# Side-chain substitutions in a minibinder designed against urease

The target was a eukaryotic urease.

Target sequence: MKLSPREVEKLSLHNAGYLAQKRLARGLQLNYTEAVALIATQILEFVRDGDKTVAELMDLGKQLLGRRQVLPAVPHLLHTVQVEGTFPDGTKLITVHDAIASEDGNLKLALHGSFLPGRE

Starting binder sequence: SDDEAADTLRLDANAFGQRLLMLLVRAMARAAQGDERGARRAFRRIFRLMRANSGHRELIRQHMDFARDVFADNEFAMEALRQQ

This is the structural model for those sequences.
């Protein structure tokens, strides 16, 4: 069986998110690309969990990473993250505004589904 | 082509950064499937977009850092990244 190009790209996005999660779990600050990949893949993970609305996912996305979890330039570079999520009633766009809004993120949420021990 | 036209647009930082991630993810996918021609095409698109948006220097640097990390053990991909 051959995966479609879109399916292969989604799998590769999850790989990028996992690389970012491994660095986060080690206590490393994420660069822009790593931060976006982590936020996008975690939103998709929570979509698959099936218990959150778009509004709840937008709010959750702001909680994943704070200023201490990213390189100093990232809060100034990263304003929004847009992710298409597939819900039972269709595909919807999830836009996280002010993605890096707090001093600290919630590492339990940021590492959800990875089985990596956090270093809080 | 339509891809070439899209790759030459000047974008704000947020749009540029997310399009670079999408193209990088595509390069990763093609490389993982052994599709070297498709991966080379994705790299060419990345570099065209970076040239059109060369003013976003920090974003370019951070994406290149990530790309080199992702493809460190892939001689074909590292060669493509070095050639620009």
């Amino acid at each position: 069986m051959k995966l479609s190009p879109r399916e292969v790209e989604k799998l590769s996005l999850h790989n990028a998110g996992y690389l970012a999660q491994k660095r986060l779990a080690r206590g490393l600050q994420l660069n822009y690309t790593e931060a976006v990949a982590l936020i996008a893949t975690q939103i998709l993970e929570f979509v698959r969990d099936g218990d959150k609305t778009v509004a709840e996912l937008m709010d959750l996305g702001k909680q994943l990473l704070g200023r201490r979890q990213v390189l100093p330039a990232v809060p100034h570079l990263l304003h929004t993250v847009q992710v298409e999520g597939t819900f039972p009633d269709g595909t919807k766009l999830i836009t996280v505004h002010d993605a890096i809004a707090s001093e600290d993120g919630n590492l339990k949420l940021a590492l959800h589904g990875s089985f990596l021990p956090g270093r809080e | 082509s339509d891809d070439e036209a899209a790759d030459t647009l000047r974008l704000d930082a947020n749009a540029f950064g997310q399009r670079l991630l999408m193209l990088l993810v595509r390069a990763m996918a093609r490389a993982a499937q052994g599709d070297e021609r498709g991966a080379r095409r994705a790299f060419r698109r990345i570099f065209r977009l970076m040239r059109a948006n060369s003013g976003h220097r920090e974003l370019i640097r951070q994406h290149m850092d990530f790309a080199r990390d992702v493809f460190a053990d892939n001689e074909f991909a590292m060669e493509a990244l070095r050639q620009q």

All structures and binding effects described here were computed, and none was measured.

## 1. R30N/F66N

In the starting design, which was the first baseline, binder R30 formed a salt bridge with target E9, and F66 packed against target A16, T33 and E34. Of the baseline and the R30N/F66N variant, the better predicted binder was the baseline, by far. The variant could not be placed reliably. Losing either the charge or the aromatic surface may have been responsible.

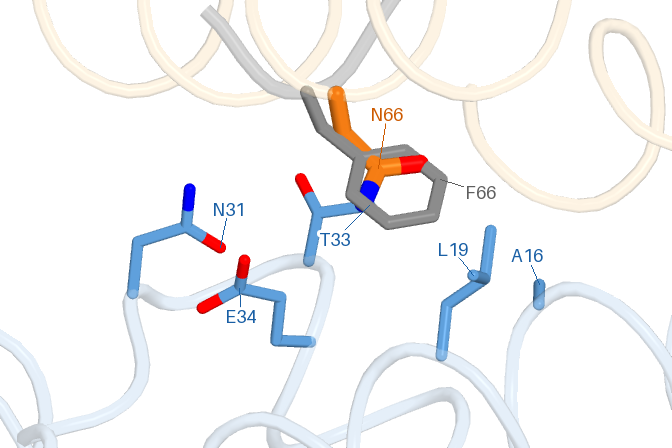
F66N near target A16, T33 and E34, with the old side chain gray, the new one orange and target residues blue. These views use one predicted model apiece and draw its polar contacts as dashes; the text follows the consensus of the predictions, so the two can differ.

## 2. N14R/V25S/A29V

On binder helix 2, N14 hydrogen-bonded to target H79 and T80, while V25 and A29 covered the target helix bearing V8, E9, S12 and L13. Against the baseline, N14R/V25S/A29V was predicted to bind far more weakly. No dependable binding mode emerged. Disrupted hydrogen bonds, lost nonpolar packing or crowding could each have contributed.

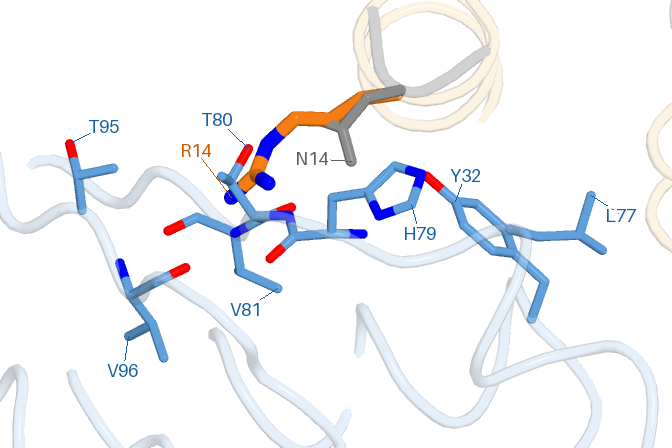
N14R, overlaid on the baseline pose, near target H79 and T80.

## 3. V25I/A31L/H63A

Binder V25 packed against target E9, S12 and L13, and A31 made no lasting contact. H63, on helix 4, lay against target Y32 and hydrogen-bonded to T33. With V25I/A31L/H63A, predicted affinity increased, and the variant became the baseline. I25 kept valine's partners, L31 stayed off the interface, and A63 only grazed T33. Isoleucine may have filled its site more completely, although no substitution was tested alone.

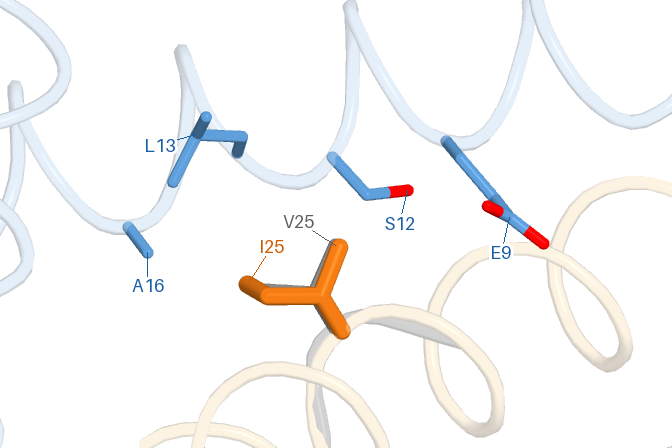
V25I beside target E9, S12 and L13.

## 4. R30H/L59F

Binder R30 paired with target E9, and L59 rested on target Y32 and L77. Between the baseline and R30H/L59F, the prediction favored the baseline. F59 kept the same partners, but H30 lost hold of the target, and binder N14 shifted from T80 toward H79. Shorter and mostly uncharged, histidine was probably a poor partner for the glutamate, though the larger F59 may also have mattered.

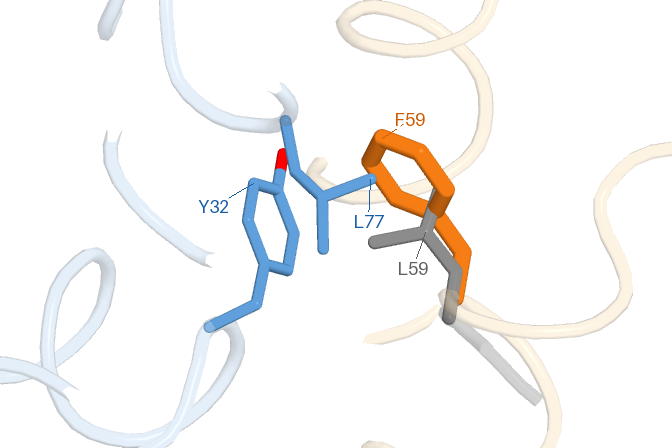
L59F beside target Y32 and L77.

## 5. E4D/A29R/Q33E

Binder E4, on helix 1, had no persistent contact. A29 packed against target V8 and E9, and Q33 against V8. Relative to the baseline, modelled binding of E4D/A29R/Q33E was much weaker. R29 gained a salt bridge to E9, but binder R30 lost its own, and the backbone hydrogen bond from position 29 to target S12 disappeared. E33 scarcely reached V8, and D4 remained uninvolved. The new arginine seemed to displace interactions rather than add to them.

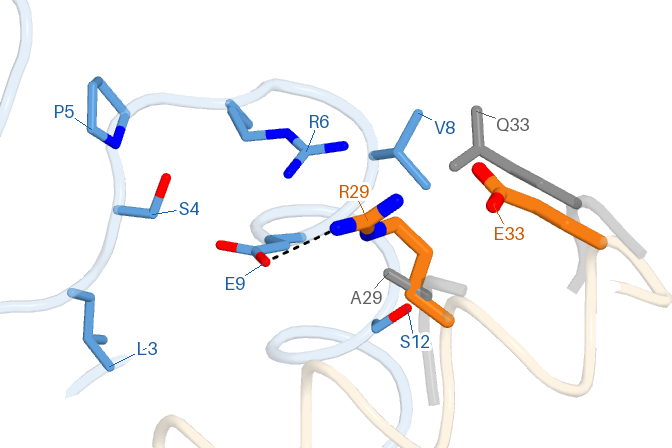
A29R/Q33E near target V8, E9 and S12.

## 6. M28F/L59F/Q62V

Binder M28 touched target S12, L59 touched Y32 and L77, and Q62 hydrogen-bonded to N31 and the backbone of Y32. The M28F/L59F/Q62V variant's predicted affinity fell sharply. Its position on the target was uncertain. Since F59 had been accommodated in step 4, suspicion fell more on the rigid ring at 28 or the loss of a polar side chain at 62.

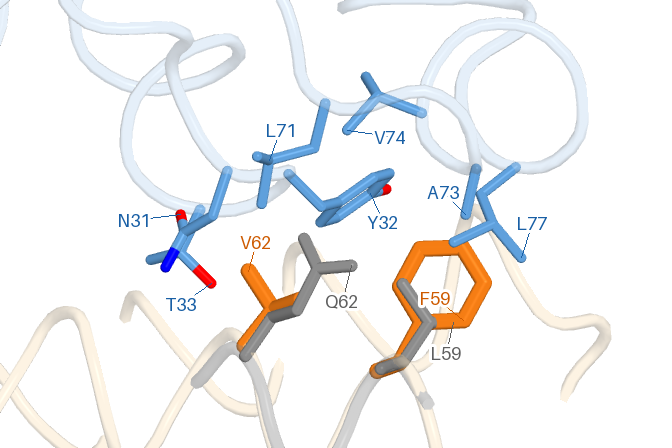
L59F/Q62V, overlaid on the baseline pose, near target N31, Y32 and L77.

## 7. A63Q/F66V

Binder A63 brushed target T33, and F66 covered the patch around target A16 and T33. Of the baseline and A63Q/F66V, the baseline was much the better predicted binder. The variant found no convincing pose. Valine may have been too small to span the patch, although the longer Q63 could also have interfered.

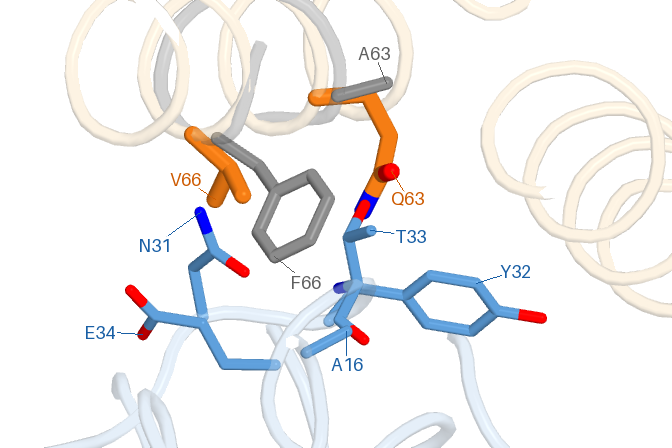
A63Q/F66V, overlaid on the baseline pose, near target A16, T33 and E34.

## 8. Q18R

Binder Q18 hydrogen-bonded to the backbone of T80 and Q82 on a target strand. Compared with the baseline, Q18R was far weaker in predicted binding. Arginine only skimmed target Y32, T80 and Q82, and binder N14 stopped packing on T80. An amide can both donate and accept hydrogen bonds, which suits an exposed strand edge. The longer arginine side chain only donates, and apparently could not reproduce that fit.

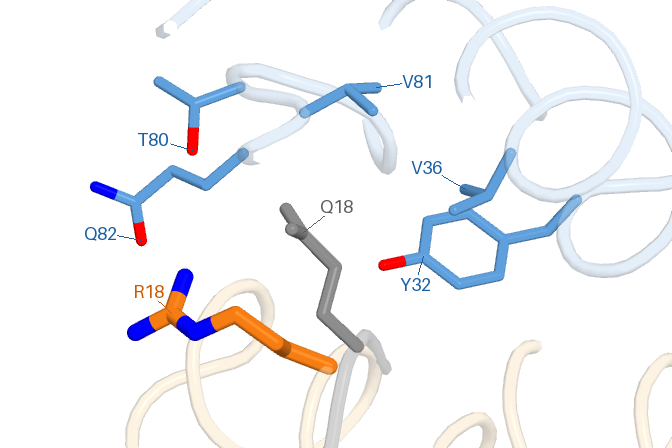
Q18R beside target Y32, T80 and Q82.

## 9. L9V

Binder L9 sat in a loop without steady target contact. The L9V variant's predicted affinity was essentially maintained, and the baseline was kept. Valine likewise stayed clear of the target, which probably explained the indifference.

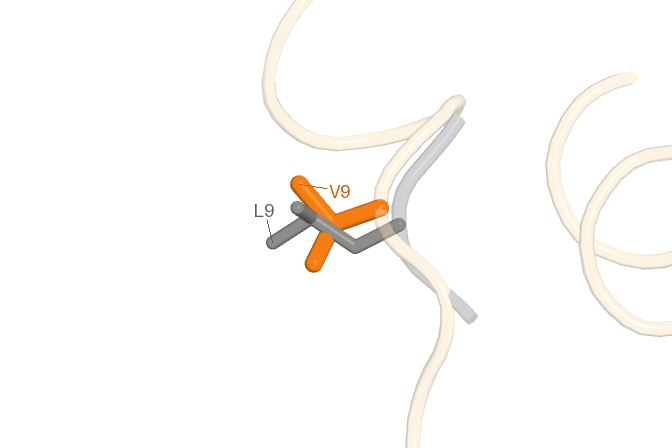
L9V, with no target residue near enough to be drawn.

## 10. T8D/Q62S

Binder T8, on helix 1, lay outside the interface, whereas Q62 engaged target N31 and the Y32 backbone. Of the baseline and T8D/Q62S, the better predicted binder was the variant, which became the baseline. S62 gave up the hydrogen bond to Y32 but packed against that residue and kept its own backbone bond to N31. The backbone of binder A63 gained a bond to target T33, while N14 lost one to the T80 backbone and F66 left E34. Helix 4 may have settled more favorably, though an indirect effect of D8, which made no contact, could not be excluded.

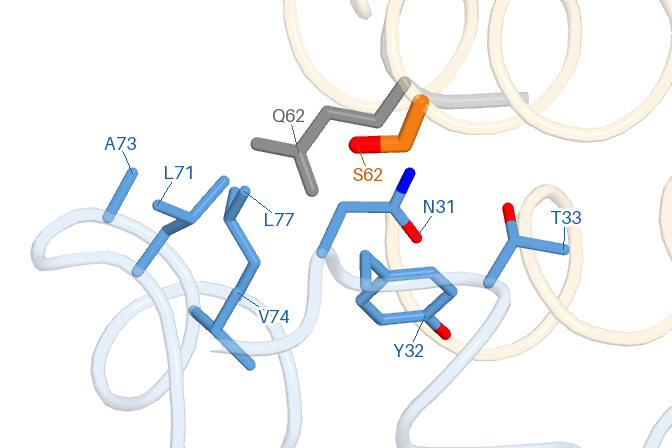
Q62S beside target N31, Y32 and T33.

## 11. S62H

Binder S62 packed against target N31 and Y32. Against the baseline, S62H was predicted to bind more strongly, and it was carried forward. Histidine retained serine's contacts and restored the hydrogen bond to the Y32 backbone. Binder N14 also regained its bond to the T80 backbone, although Q18 lost its packing on target V81. The imidazole ring apparently combined the packing seen with serine and the hydrogen bonding seen with glutamine.

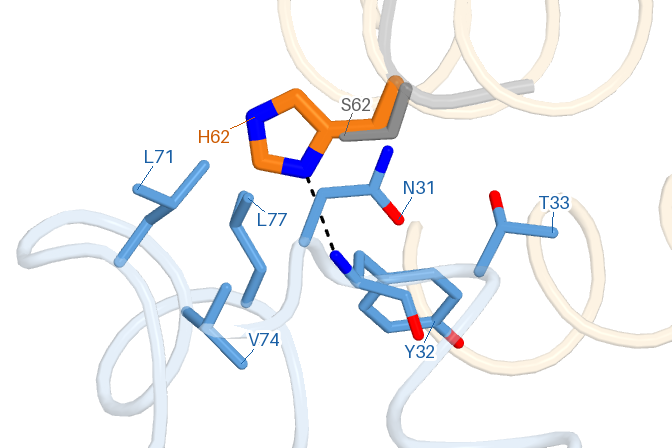
S62H beside target N31, Y32 and T33.

## 12. L21F/I25M

Binder L21 lay against target V36 and A37, and I25 against target E9, S12 and L13. With L21F/I25M, computed affinity decreased. F21 reached additionally to L13 and T33, while M25 abandoned E9 and S12 for L13 and A16. Binder N14 lost its bonds to the backbone of H79 and T80. The longer side chains may have shifted helix 2 enough to loosen its hold on the strand.

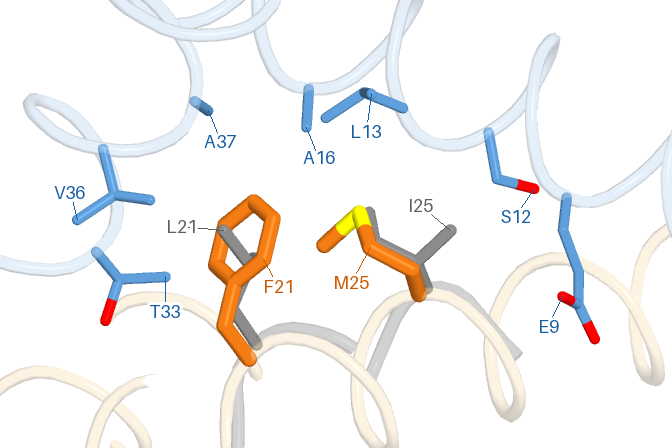
L21F/I25M near target S12, L13, V36 and A37.

## 13. F66Y/V70A

Binder F66 packed against target A16 and T33, and V70 lightly touched target L19. Between the baseline and F66Y/V70A, the baseline was the better predicted binder. Y66 traded A16 for E34, and A70 lost contact. Elsewhere, binder Q18 regained V81, but N14 and M28 lost packing on T80 and S12, respectively. The hydroxyl may have drawn the ring away from nonpolar A16, although trimming V70 could also have cost something.

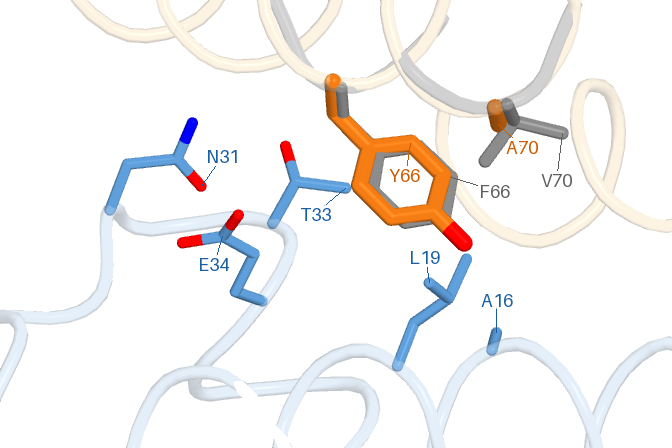
F66Y/V70A near target A16, L19, T33 and E34.

## 14. A29Q/H62Q

Binder A29 fitted against target V8, E9 and S12, and H62 against target N31 and Y32. Relative to the baseline, A29Q/H62Q was predicted to be far weaker. Q62 kept the hydrogen bonds but no longer packed on Y32, and Q29 touched only V8. Binder R30 lost its salt bridge, Q33 its packing and A63 its bond to T33, while F66 regained E34. Glutamine had been tolerated at 62 in earlier baselines, so crowding at 29 seemed the likelier main cause.

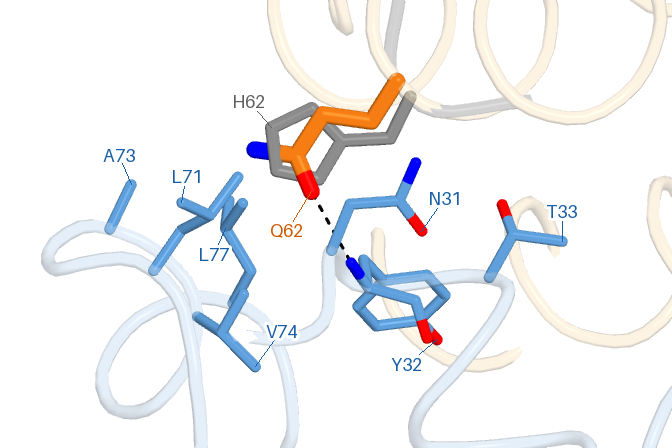
H62Q beside target N31, Y32 and T33.

## 15. E58Q

Binder E58, on helix 4, made only glancing contact with target A73 and L77. The E58Q variant's predicted affinity was about the same, and the baseline stood. Glutamine touched those residues just as lightly, suggesting that charge mattered little at this edge of the interface.

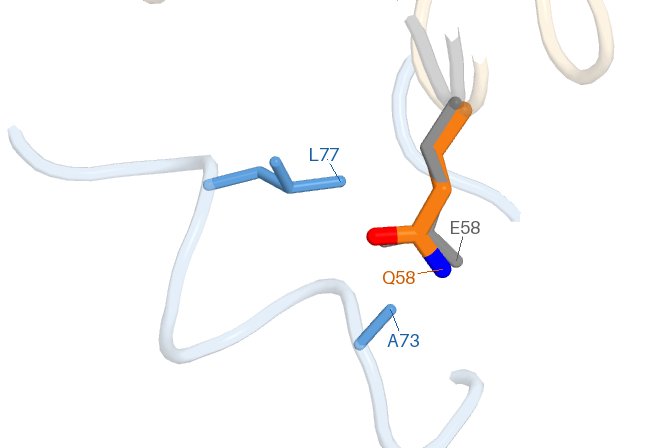
E58Q near target A73 and L77.

## 16. G17A/R26N/F66L

Binder G17 just reached target Y32, R26 formed a salt bridge with target E9, and F66 covered A16 and T33. Of the baseline and G17A/R26N/F66L, the prediction strongly favored the baseline. The variant had no well-defined placement, so the added methyl group, the lost charge and the missing ring could not be weighed separately.

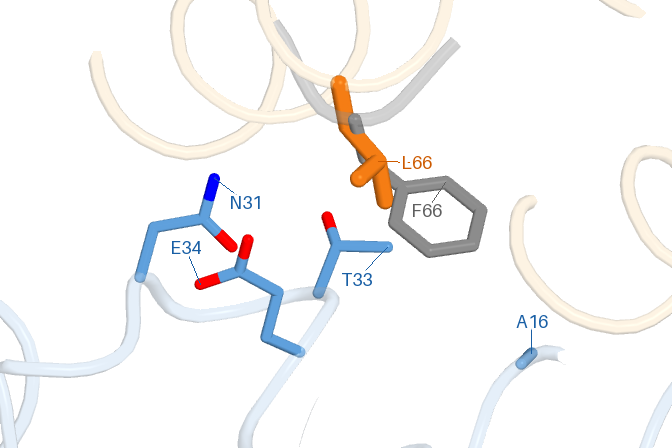
F66L, overlaid on the baseline pose, near target A16 and T33.

## 17. N14H/R26N

Binder N14 hydrogen-bonded to target H79 and T80, and R26 paired with target E9. Against the baseline, modelled binding of N14H/R26N was weaker. H14 kept the bond to the T80 backbone but exchanged H79 for Q82, and binder Q18 lost its bond to T80. N26 still hydrogen-bonded to E9, yet neither it nor R30 formed a salt bridge. Both polar networks appeared compromised.

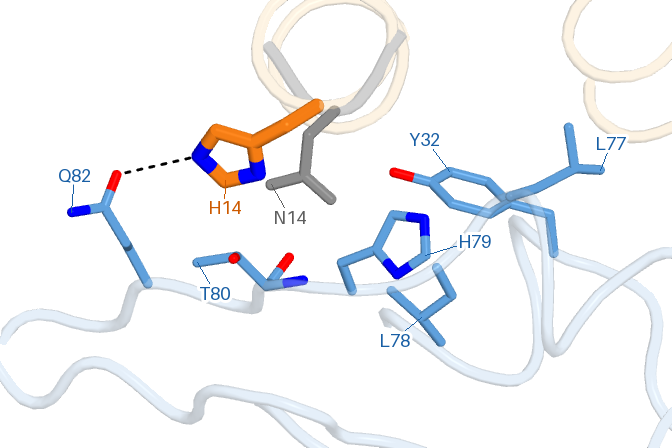
N14H near target H79, T80 and Q82.

## 18. G17A

Binder G17, between N14 and Q18 on helix 2, barely met target Y32. With G17A, predicted affinity dropped steeply. The new methyl group packed on Y32, but N14 lost its bonds to the backbone of H79 and T80. Although alanine usually stabilizes helices, here it probably propped the helix away from the target strand. This substitution alone could have accounted for the outcome of step 16.

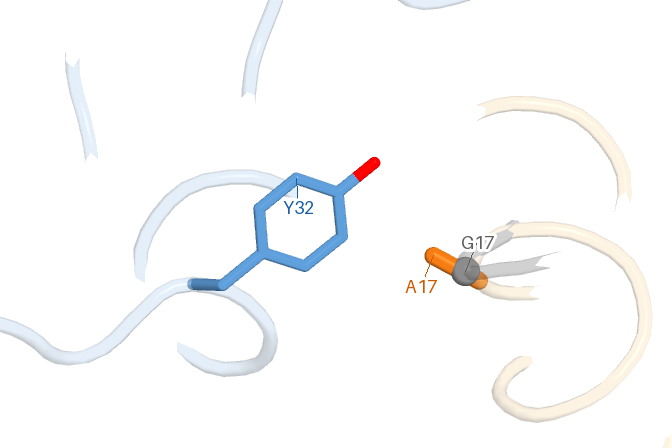
G17A beside target Y32.

## The final design and the target's preferences

The best design came from step 11 and carried T8D/V25I/A31L/Q62H/H63A. It was predicted to bind far better than the starting design, with a confidently modelled interface.

Final binder sequence: SDDEAADDLRLDANAFGQRLLMLLIRAMARLAQGDERGARRAFRRIFRLMRANSGHRELIRHAMDFARDVFADNEFAMEALRQQ

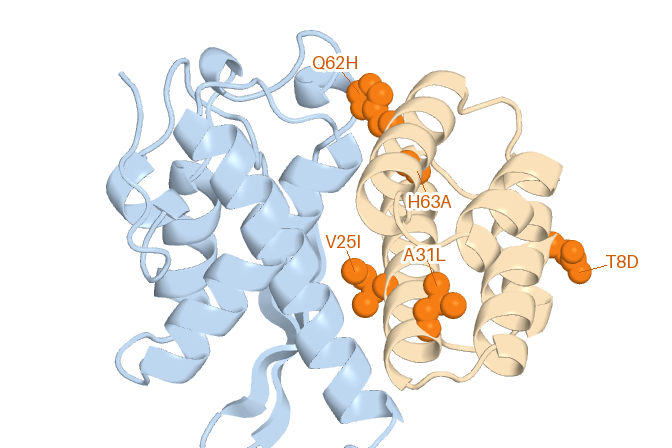
The final complex, with the target pale blue, the binder pale orange and side chains that differ from the start as orange spheres.

On binder helix 2, the predictions favored amides at 14 and 18 to bond with the target backbone from H79 to Q82, and glycine at 17 to leave room beside target Y32. They favored leucine at 21 and isoleucine at 25 for packing, a small residue at 29, and arginines at 26 and 30 facing target E9. On helix 4, they favored leucine at 59, histidine at 62 against target N31 and Y32, alanine at 63, and phenylalanine at 66 over target A16 and T33. The evidence was firmest at 17, 18 and 62, where substitutions were tested singly.

The predictions argued against enlarging 17 or 29, placing arginine at 18, giving up the salt bridges to E9, or replacing F66. New contacts tended not to help when they came at the expense of the hydrogen bonds along the target strand.